# Mutating an Antibody Fv Against a HicA Family Toxin

The target is a HicA family toxin of a type II toxin–antitoxin system from a Bacillota bacterium.

Target sequence: MGEANRRDVESALHKKGFRRSNGSHRKFVFYTRGGKKTSVWTEISHGSSHRDLSEFILHKMADQCRLSYAQFRRLIECPMSREEYEGLLVQNGDVRE

Starting antibody, each chain numbered sequentially: VH: DVQLQESGPGLVKPSQSLSLTCSVTGYSITSGDFWNWIRQFPGNKLEWMGYILSLGSTNYNPSLKNRVSITRDTSKNQFFLKLNSVTAEDTARYYCTRLGEVDMYWGQGTLVTVSA VL: DIVMTQSQKFMSTSVGDRVSITCKASQNVNSYLAWYQQKPGQSPKLLIYSASNRYTGVPDRFTGSGSGTDFTLTINNMKSEDLADYFCQQHRHFPLTFGAGTKLELK

Backbone model:
């Protein structure tokens, strides 16, 4: 079972440094611990009353977050900290500093 | 206007490997979305084979996991299908597709026949 | 694997009819369901995403409904250009799976 609760994923993204962007799509943009807006973002489609995000959507979100699926699960399910995530982005050249 | 074009041999002998190329124009394969291979058998049945994502992550249909690989060349804006150990039951029209949240682009498809 | 069942392989219809094509998932897919149209000699084209949303350029005579396991594509005022194969597809769980298709034919 590779799905996840929508609200839990949104909450986890917020805790890990993503801020929700307003608009027609549910976009979350990553900010560094220093408050710098980055080009890293992910989005969750607007949906009806769905409580769970499909496994397909989670793989898309992982890719948008510059992570493997396994790393994304670690980010959302808490073992990966915001500091660890930011470090991965810097190491990979997706974010400076 | 995203365009996808499949290319590769139309005839493959049993036990050999099928190799196909998808050439993409109008959109970078590194800009996001799912870059898939889907095949359609005689009788119209569709089967998702797998995808490659903008970071190069792959996912394959478990029924094909040991035979299928999907790779890419970002400098040419192309991605590839390799299917090993083919049989006559792999005869199908092979499509490459781009799947976004609300956008779906299909290539024209290429017929691959597996025959001795 | 989630099995997608379209119980009618062929449906006979006439221009002007209301046609309903059904799709049943072997387990709950919420609304992660798409409908595709495929005309002879062409690639499949997206009609409906998220169970009920028409894709850009799709006429409003096409309506998708349902959630969970039971889904319906309805064509009101069927036109000759609507003669095609229709497929449902789920994207809640891997592997992504398609129904076997329903072919609309003239009576």
């Amino acid at each position: 079972m590779g799905e996840a609760n929508r609200r839990d994923v949104e909450s986890a993204l917020h805790k890990k440094g993503f801020r929700r962007s307003n608009g027609s799509h549910r976009k979350f943009v990553f900010y560094t611990r220093g408050g710098k807006k980055t080009s890293v973002w992910t989005e969750i489609s607007h949906g009806s009353s769905h409580r769970d995000l499909s496994e397909f959507i989670l793989h898309k979100m992982a890719d948008q977050c510059r992570l493997s699926y396994a790393q994304f699960r670690r980010l959302i399910e808490c073992p990966m900290s915001r500091e660890e995530y930011e470090g991965l982005l810097v190491q990979n050249g997706d974010v400076r500093e | 206007d995203v365009q996808l074009q499949e290319s590769g041999p139309g005839l493959v002998k049993p036990s050999q490997s099928l190799s196909l190329t998808c050439s993409v124009t109008g959109y970078s394969i590194t800009s996001g979305d799912f870059w898939n291979w889907i095949r359609q058998f005689p009788g119209n049945k569709l089967e998702w084979m797998g995808y490659i994502l903008s970071l190069g992550s792959t996912n394959y249909n478990p029924s094909l996991k040991n035979r299928v690989s999907i790779t890419r060349d970002t400098s040419k804006n192309q991605f590839f299908l390799k299917l090993n150990s083919v049989t006559a039951e792999d005869t199908a029209r092979y499509y490459c597709t781009r799947l976004g949240e609300v956008d779906m682009y299909w290539g024209q498809g290429t017929l691959v026949t597996v025959s001795a | 694997d989630i099995v997608m069942t379209q119980s009618q392989k062929f449906m006979s219809t006439s221009v002007g009819d209301r046609v309903s094509i059904t799709c049943k998932a072997s387990q709950n897919v919420n609304s992660y369901l798409a409908w595709y149209q495929q005309k002879p000699g062409q690639s499949p084209k997206l009609l409906i995403y998220s169970a009920s949303n028409r894709y850009t350029g799709v006429p409003d005579r096409f309506t998708g409904s349902g959630s969970g396991t039971d889904f319906t594509l309805t064509i009101n005022n069927m036109k000759s250009e609507d003669l095609a194969d229709y497929f449902c597809q789920q994207h809640r769980h891997f592997p992504l799976t398609f129904g076997a298709g329903t072919k609309l034919e003239l009576k």

Every structure and every binding effect described here was computed; none was measured.

## Heavy Tyr51Glu

The first variant carries Tyr51Glu in CDR-H2 of the heavy chain. It underperforms the starting design in silico, so the start remains the running best. Heavy Tyr51 lies against the target's His59 and hydrogen-bonds to it. With glutamate there, the model no longer places the residue confidently. A likely reason is that glutamate has no aromatic ring to lay against the histidine.

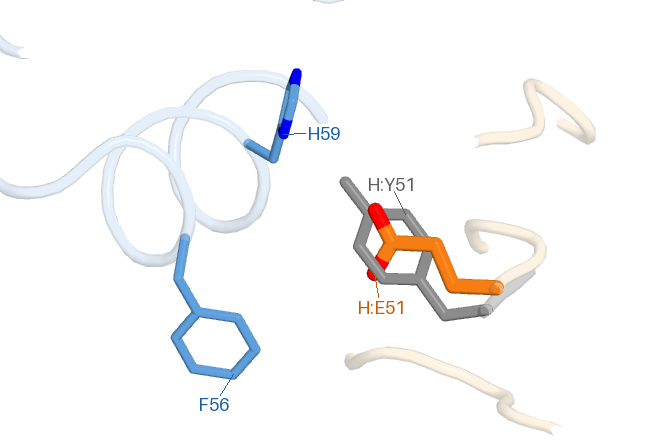
Heavy Tyr51Glu, with the old side chain in gray, the new one in orange and target residues Phe56 and His59 in blue. Only one of the repeated predictions is pictured each time, with dashes for its possible hydrogen bonds; only those that persist from model to model count as bonds in the text.

## Heavy Ser57Asn / Light His93Lys

This variant pairs Ser57Asn in CDR-H2 with His93Lys in CDR-L3. Together they are predicted to stabilize the complex, and the pair becomes the running best. Light His93 sits against the target's Met1 and Glu3; Lys93 moves to the target's Glu55, where opposite charges probably help. Heavy Ser57 only grazes the target's Ser68, and Asn57 makes similarly light contact with Leu67, Ser68 and Tyr69. The two mutations were not separated, so neither can claim the gain.

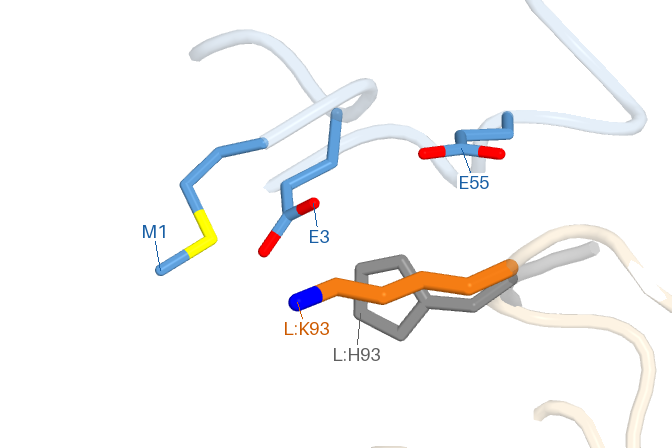
Light His93Lys, with target residues Met1, Glu3 and Glu55.

## Heavy Leu99Glu

Here Leu99Glu, in CDR-H3, is made alone. It is expected to reduce affinity, and the running best stands. Both leucine and glutamate rest against the target's Phe56, so the contact list says little about the loss. Perhaps a charged side chain is simply a poorer neighbor for that aromatic ring than a greasy one. Heavy Tyr51 also loses its hydrogen bond to the target's His59.

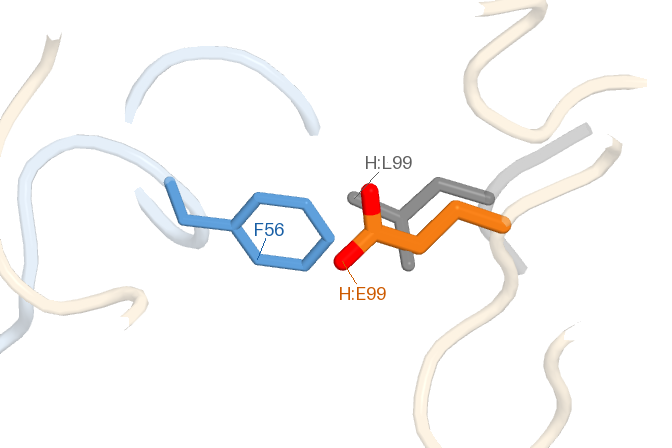
Heavy Leu99Glu beside target residue Phe56.

## Heavy Gly32Asp

Gly32Asp, in CDR-H1, is again a single mutation. It outperforms the running best in silico and is carried forward. Glycine has only slight contact with the target's Lys60. Asp32 lies against that lysine, and its backbone hydrogen-bonds to it. Placing a negative side chain beside a positive one plausibly accounts for the benefit.

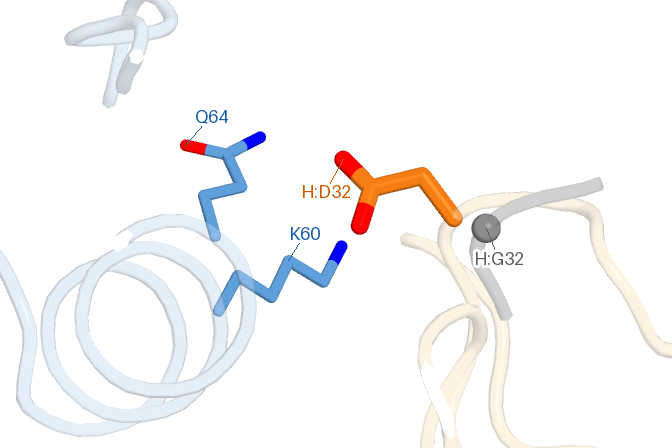
Heavy Gly32Asp near target residues Lys60 and Gln64, with the old binder laid onto the new pose.

## Heavy Leu55Trp/Gly56Lys/Asn57Leu / Light Phe94Tyr

Three neighboring CDR-H2 mutations, Leu55Trp, Gly56Lys and Asn57Leu, join Phe94Tyr in CDR-L3. The combination is predicted to be severely damaging and is dropped. In the running best, the Asn57 side chain hydrogen-bonds to the backbone of the target's Leu67. Leucine cannot replace that bond, which may be part of the cost. Trp55 keeps its contacts with the target's Asp63 and Arg66 but leaves Gln64, while Lys56 gains a backbone bond to Asp63. Light Tyr94 keeps the backbone bond to the target's Glu55. Elsewhere, heavy Tyr51 loses its contact with the target's His59. The blame cannot be divided among the four.

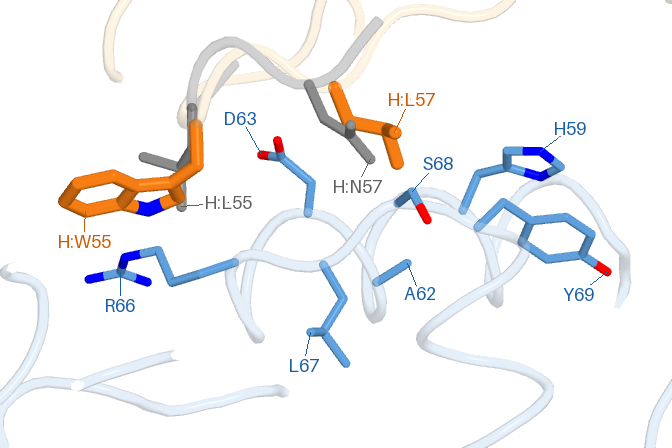
Heavy Leu55Trp and Asn57Leu, with target residues His59, Ala62, Asp63, Arg66, Leu67, Ser68 and Tyr69.

## Heavy Leu55Val/Leu99Tyr / Light Phe94Pro

This variant combines Leu55Val in CDR-H2, Leu99Tyr in CDR-H3 and Phe94Pro in CDR-L3. It is predicted to destabilize the complex, and the running best is unchanged. Val55 keeps the target's Asp63 and Arg66 but loses Gln64, as might be expected of a smaller side chain. Tyr99 has no steady contact, where Leu99 had met the target's Phe56. Light Pro94 still touches Phe56 and His59 but gives up the backbone bond to Glu55. Any of these losses could matter.

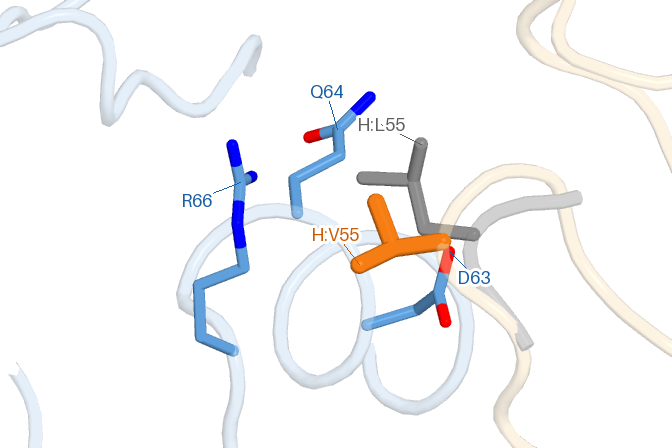
Heavy Leu55Val, with target residues Asp63, Gln64 and Arg66.

## Heavy Asp32Tyr/Asn57Phe/Asn59His / Light Lys93Ala

The heavy chain takes Asp32Tyr in CDR-H1 with Asn57Phe and Asn59His in CDR-H2, and the light chain takes Lys93Ala in CDR-L3. As a set they underperform in silico and are not kept. The whole pose shifts. Tyr32 leaves the target's Lys60 for Trp41, Asp63 and Gln64, and hydrogen-bonds to Arg66. Phe57 rests on Leu67 and Ser68 but has lost Asn57's hydrogen bonds, which a hydrocarbon side chain could not fully restore. His59 has no steady contact, and light Ala93 has little left with Glu55. The separate effects remain unknown.

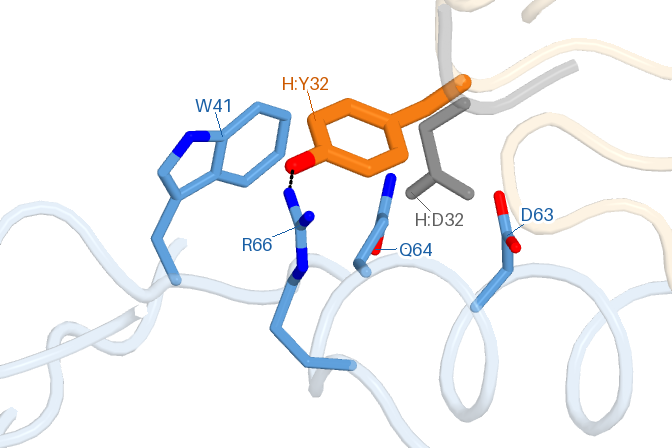
Heavy Asp32Tyr, with target residues Trp41, Asp63, Gln64 and Arg66 and the old binder laid onto the new pose.

## Heavy Leu55His

Leu55His in CDR-H2 is tested by itself. It is predicted to be advantageous, and it enters the running best. Leu55 already has a backbone hydrogen bond to the target's Asp63, and histidine keeps it. The new side chain adds hydrogen bonds to Asp63 and Arg66, although contact with Gln64 is lost. A polar ring probably suits these charged neighbors better than leucine does.

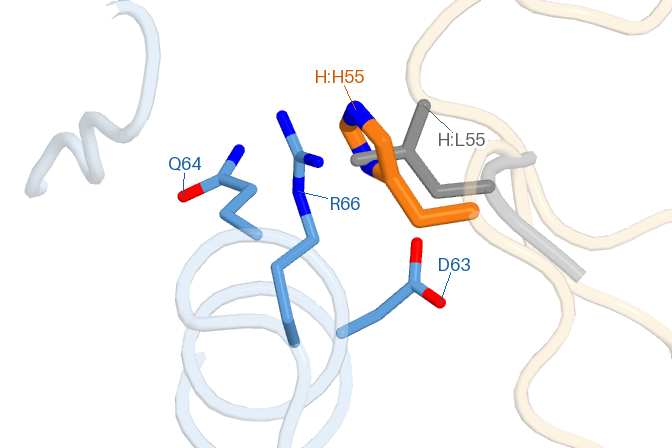
Heavy Leu55His, with target residues Asp63, Gln64 and Arg66.

## Heavy Leu53Ala

Leu53Ala, also in CDR-H2, stands alone. It is predicted to be tolerated, with affinity about the same, and the running best keeps Leu53. The smaller alanine still meets the target's Asp63 but no longer reaches Lys60. Heavy Asp32 and Asp33 now form salt bridges with that lysine, while heavy Tyr51 loses its hydrogen bond to His59. These gains and losses may roughly cancel.

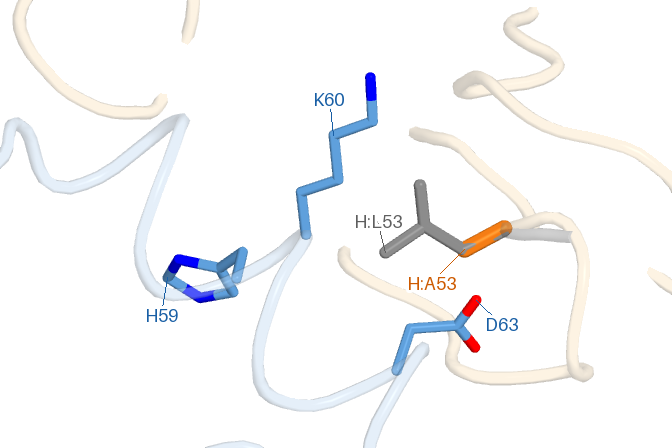
Heavy Leu53Ala, with target residues His59, Lys60 and Asp63.

## Heavy Asn57Lys

This variant changes only Asn57, to lysine. It is expected to reduce affinity greatly and is rejected. Lys57 retains the backbone bond to the target's Asp63 and touches Leu67 and Ser68 as well. What disappears is the asparagine side chain's hydrogen bond to the backbone of Leu67. That loss is a reasonable suspect, since even a charge opposite to that of Asp63 does not compensate.

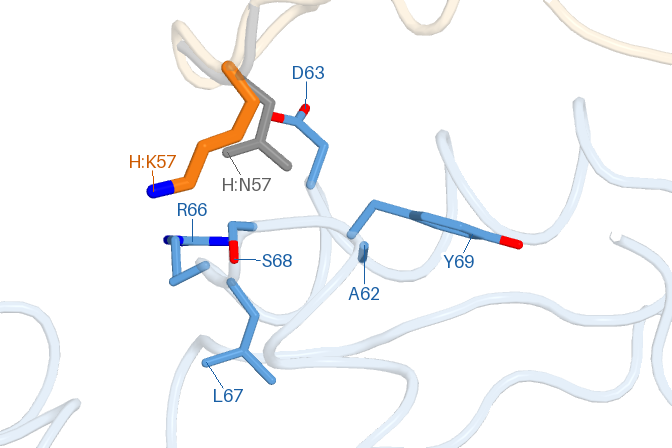
Heavy Asn57Lys, with target residues Ala62, Asp63, Arg66, Leu67, Ser68 and Tyr69.

## Heavy Leu53Tyr / Light Asn30Phe/Phe94Gln

Leu53Tyr in CDR-H2 is combined with Asn30Phe in CDR-L1 and Phe94Gln in CDR-L3. The trio is predicted to destabilize the complex strongly, and the running best holds. Individually, the new contacts look respectable: Tyr53 keeps the target's Lys60 and Asp63, light Phe30 reaches His50 and Asp52, and light Gln94 adds a hydrogen bond to His59. Elsewhere, heavy Ser54 loses its backbone bond to Asp63, and heavy Tyr51 its hydrogen bond to His59. The contacts do not explain so large a drop.

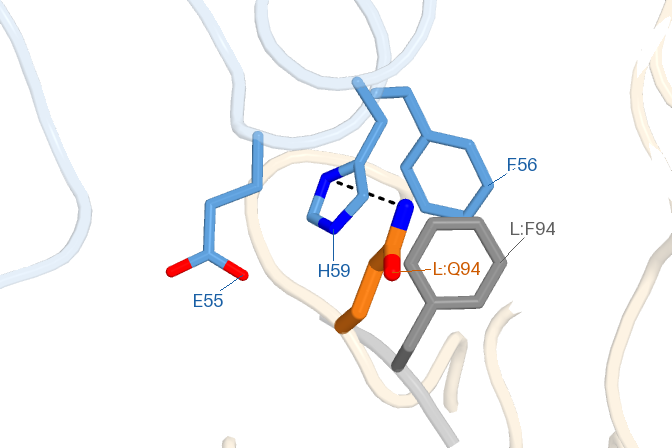
Light Phe94Gln, with target residues Glu55, Phe56 and His59.

## Heavy Phe34Tyr/Ser54Lys/Leu99Glu

Phe34Tyr in CDR-H1, Ser54Lys in CDR-H2 and Leu99Glu in CDR-H3 are made together. This variant outperforms the running best in silico and replaces it. Tyr34 keeps Phe34's contacts with the target's Phe56, His59 and Lys60, and its side chain adds hydrogen bonds to the backbones of Phe56 and Lys60. The added hydroxyl is the clearest candidate for the gain. Lys54 keeps its backbone bond to Asp63 but loses serine's side-chain bond, and Glu99 still meets Phe56. Leu99Glu scored as harmful alone, and this result does not show that it helps here.

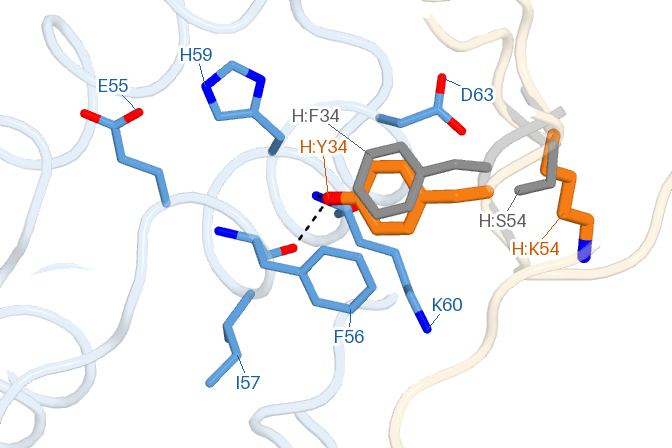
Heavy Phe34Tyr and Ser54Lys, with target residues Glu55, Phe56, Ile57, His59, Lys60 and Asp63.

## Heavy Asp32Glu/Gly100Asn/Asp103Glu/Met104Ala

Asp32Glu in CDR-H1 accompanies three CDR-H3 mutations, Gly100Asn, Asp103Glu and Met104Ala. The set is predicted to stabilize the complex further and becomes the running best. Glu32 keeps its bonds to the target's Lys60 and Gln64 and also reaches Trp41, as its longer side chain might allow. Asn100 makes only slight contact with Phe56 and Lys60, while residues 103 and 104 have no steady contact before or after. Heavy Glu101 newly meets Phe56 and Ile57. No single mutation is proven responsible.

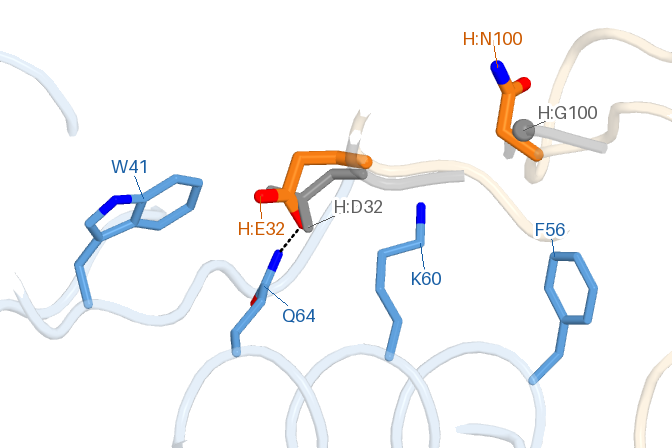
Heavy Asp32Glu and Gly100Asn, with target residues Trp41, Phe56, Lys60 and Gln64.

## Heavy Leu53Asp / Light Tyr32Arg

Leu53Asp in CDR-H2 is paired with Tyr32Arg in CDR-L1. The pair is predicted to be highly damaging and is discarded. Leu53 had rested on the target's Asp63. Light Tyr32 had touched His50, Ser54 and Ile57 and hydrogen-bonded to the backbone of Asp52. Neither replacement is placed with confidence. Setting an aspartate near Asp63 would bring like charges together, a plausible penalty, but the arginine's share is unknown.

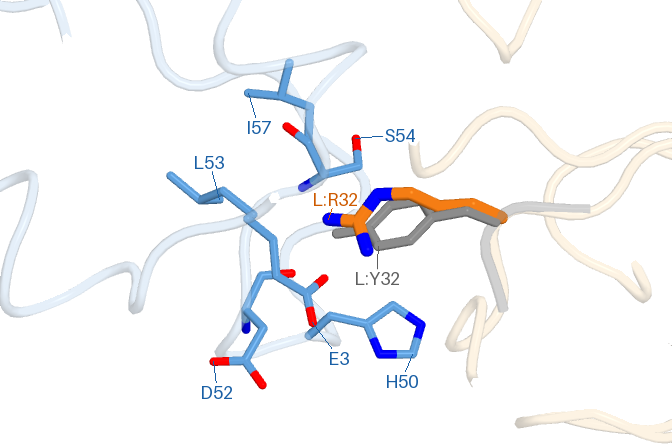
Light Tyr32Arg, with target residues Glu3, His50, Asp52, Leu53, Ser54 and Ile57 and the variant laid onto the earlier design's pose.

## Heavy Val102Thr / Light Asn30Lys/Phe94Leu

Val102Thr in CDR-H3 joins Asn30Lys in CDR-L1 and Phe94Leu in CDR-L3. Affinity is expected to fall sharply, so the running best is retained. Residue 102 has no steady contact either way, and light Lys30 still meets the target's His50. Light Leu94 keeps the backbone bond to Glu55 and the contacts with Phe56 and His59, but lacks phenylalanine's aromatic ring, a possible weakness. Heavy Tyr34 also loses its hydrogen bond to the backbone of Lys60. The cause stays unresolved.

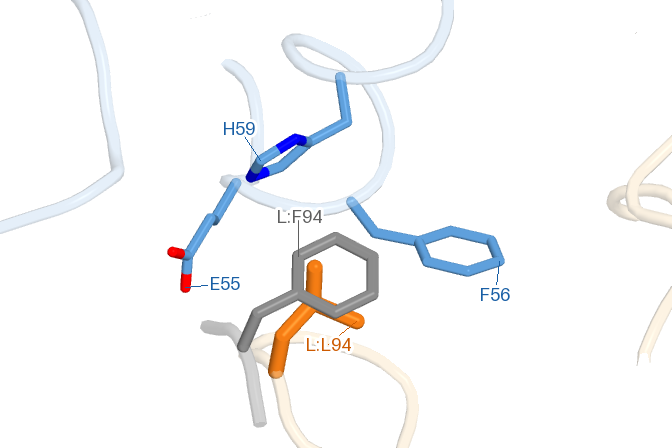
Light Phe94Leu, with target residues Glu55, Phe56 and His59.

## The Best Design

The overall best is the variant that introduced heavy Asp32Glu/Gly100Asn/Asp103Glu/Met104Ala on top of the earlier accepted mutations. It is predicted to bind far better than the start.

Final antibody: VH: DVQLQESGPGLVKPSQSLSLTCSVTGYSITSEDYWNWIRQFPGNKLEWMGYILKHGNTNYNPSLKNRVSITRDTSKNQFFLKLNSVTAEDTARYYCTRENEVEAYWGQGTLVTVSA VL: DIVMTQSQKFMSTSVGDRVSITCKASQNVNSYLAWYQQKPGQSPKLLIYSASNRYTGVPDRFTGSGSGTDFTLTINNMKSEDLADYFCQQHRKFPLTFGAGTKLELK

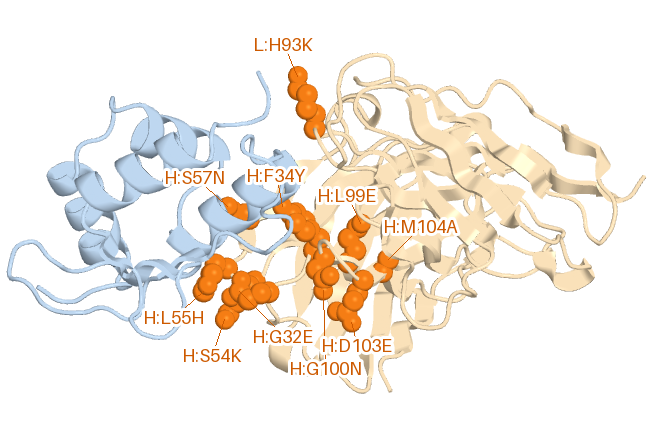
The whole final complex, with the target in pale blue, the binder in pale orange and the side chains that differ from the start as orange spheres.

## What This Target Wants From a Binder

The predictions favor a heavy chain that answers the target's charged and polar surface with matching chemistry. At heavy 32, an acidic side chain suits the surroundings of Lys60: aspartate helps alone, and glutamate does well within a group. At heavy 51, tyrosine is favored over glutamate beside His59. Histidine at heavy 55 suits Asp63 and Arg66. Asparagine at heavy 57 deserves protection, because lysine alone is sharply worse, and leucine and phenylalanine appear only in losing groups.

Other lessons are less certain. Tyrosine at heavy 34 looks useful for its hydrogen bonds to the target's backbone, and lysine at light 93 for its place beside Glu55, but both arrived with other mutations. Heavy 53 tolerates alanine, whereas aspartate, near Asp63, is best avoided. Light Tyr32 and Phe94 are safest left alone: every variant replacing either one does worse, though always in company. Heavy 99 remains open, since glutamate is harmful alone yet present in the best design.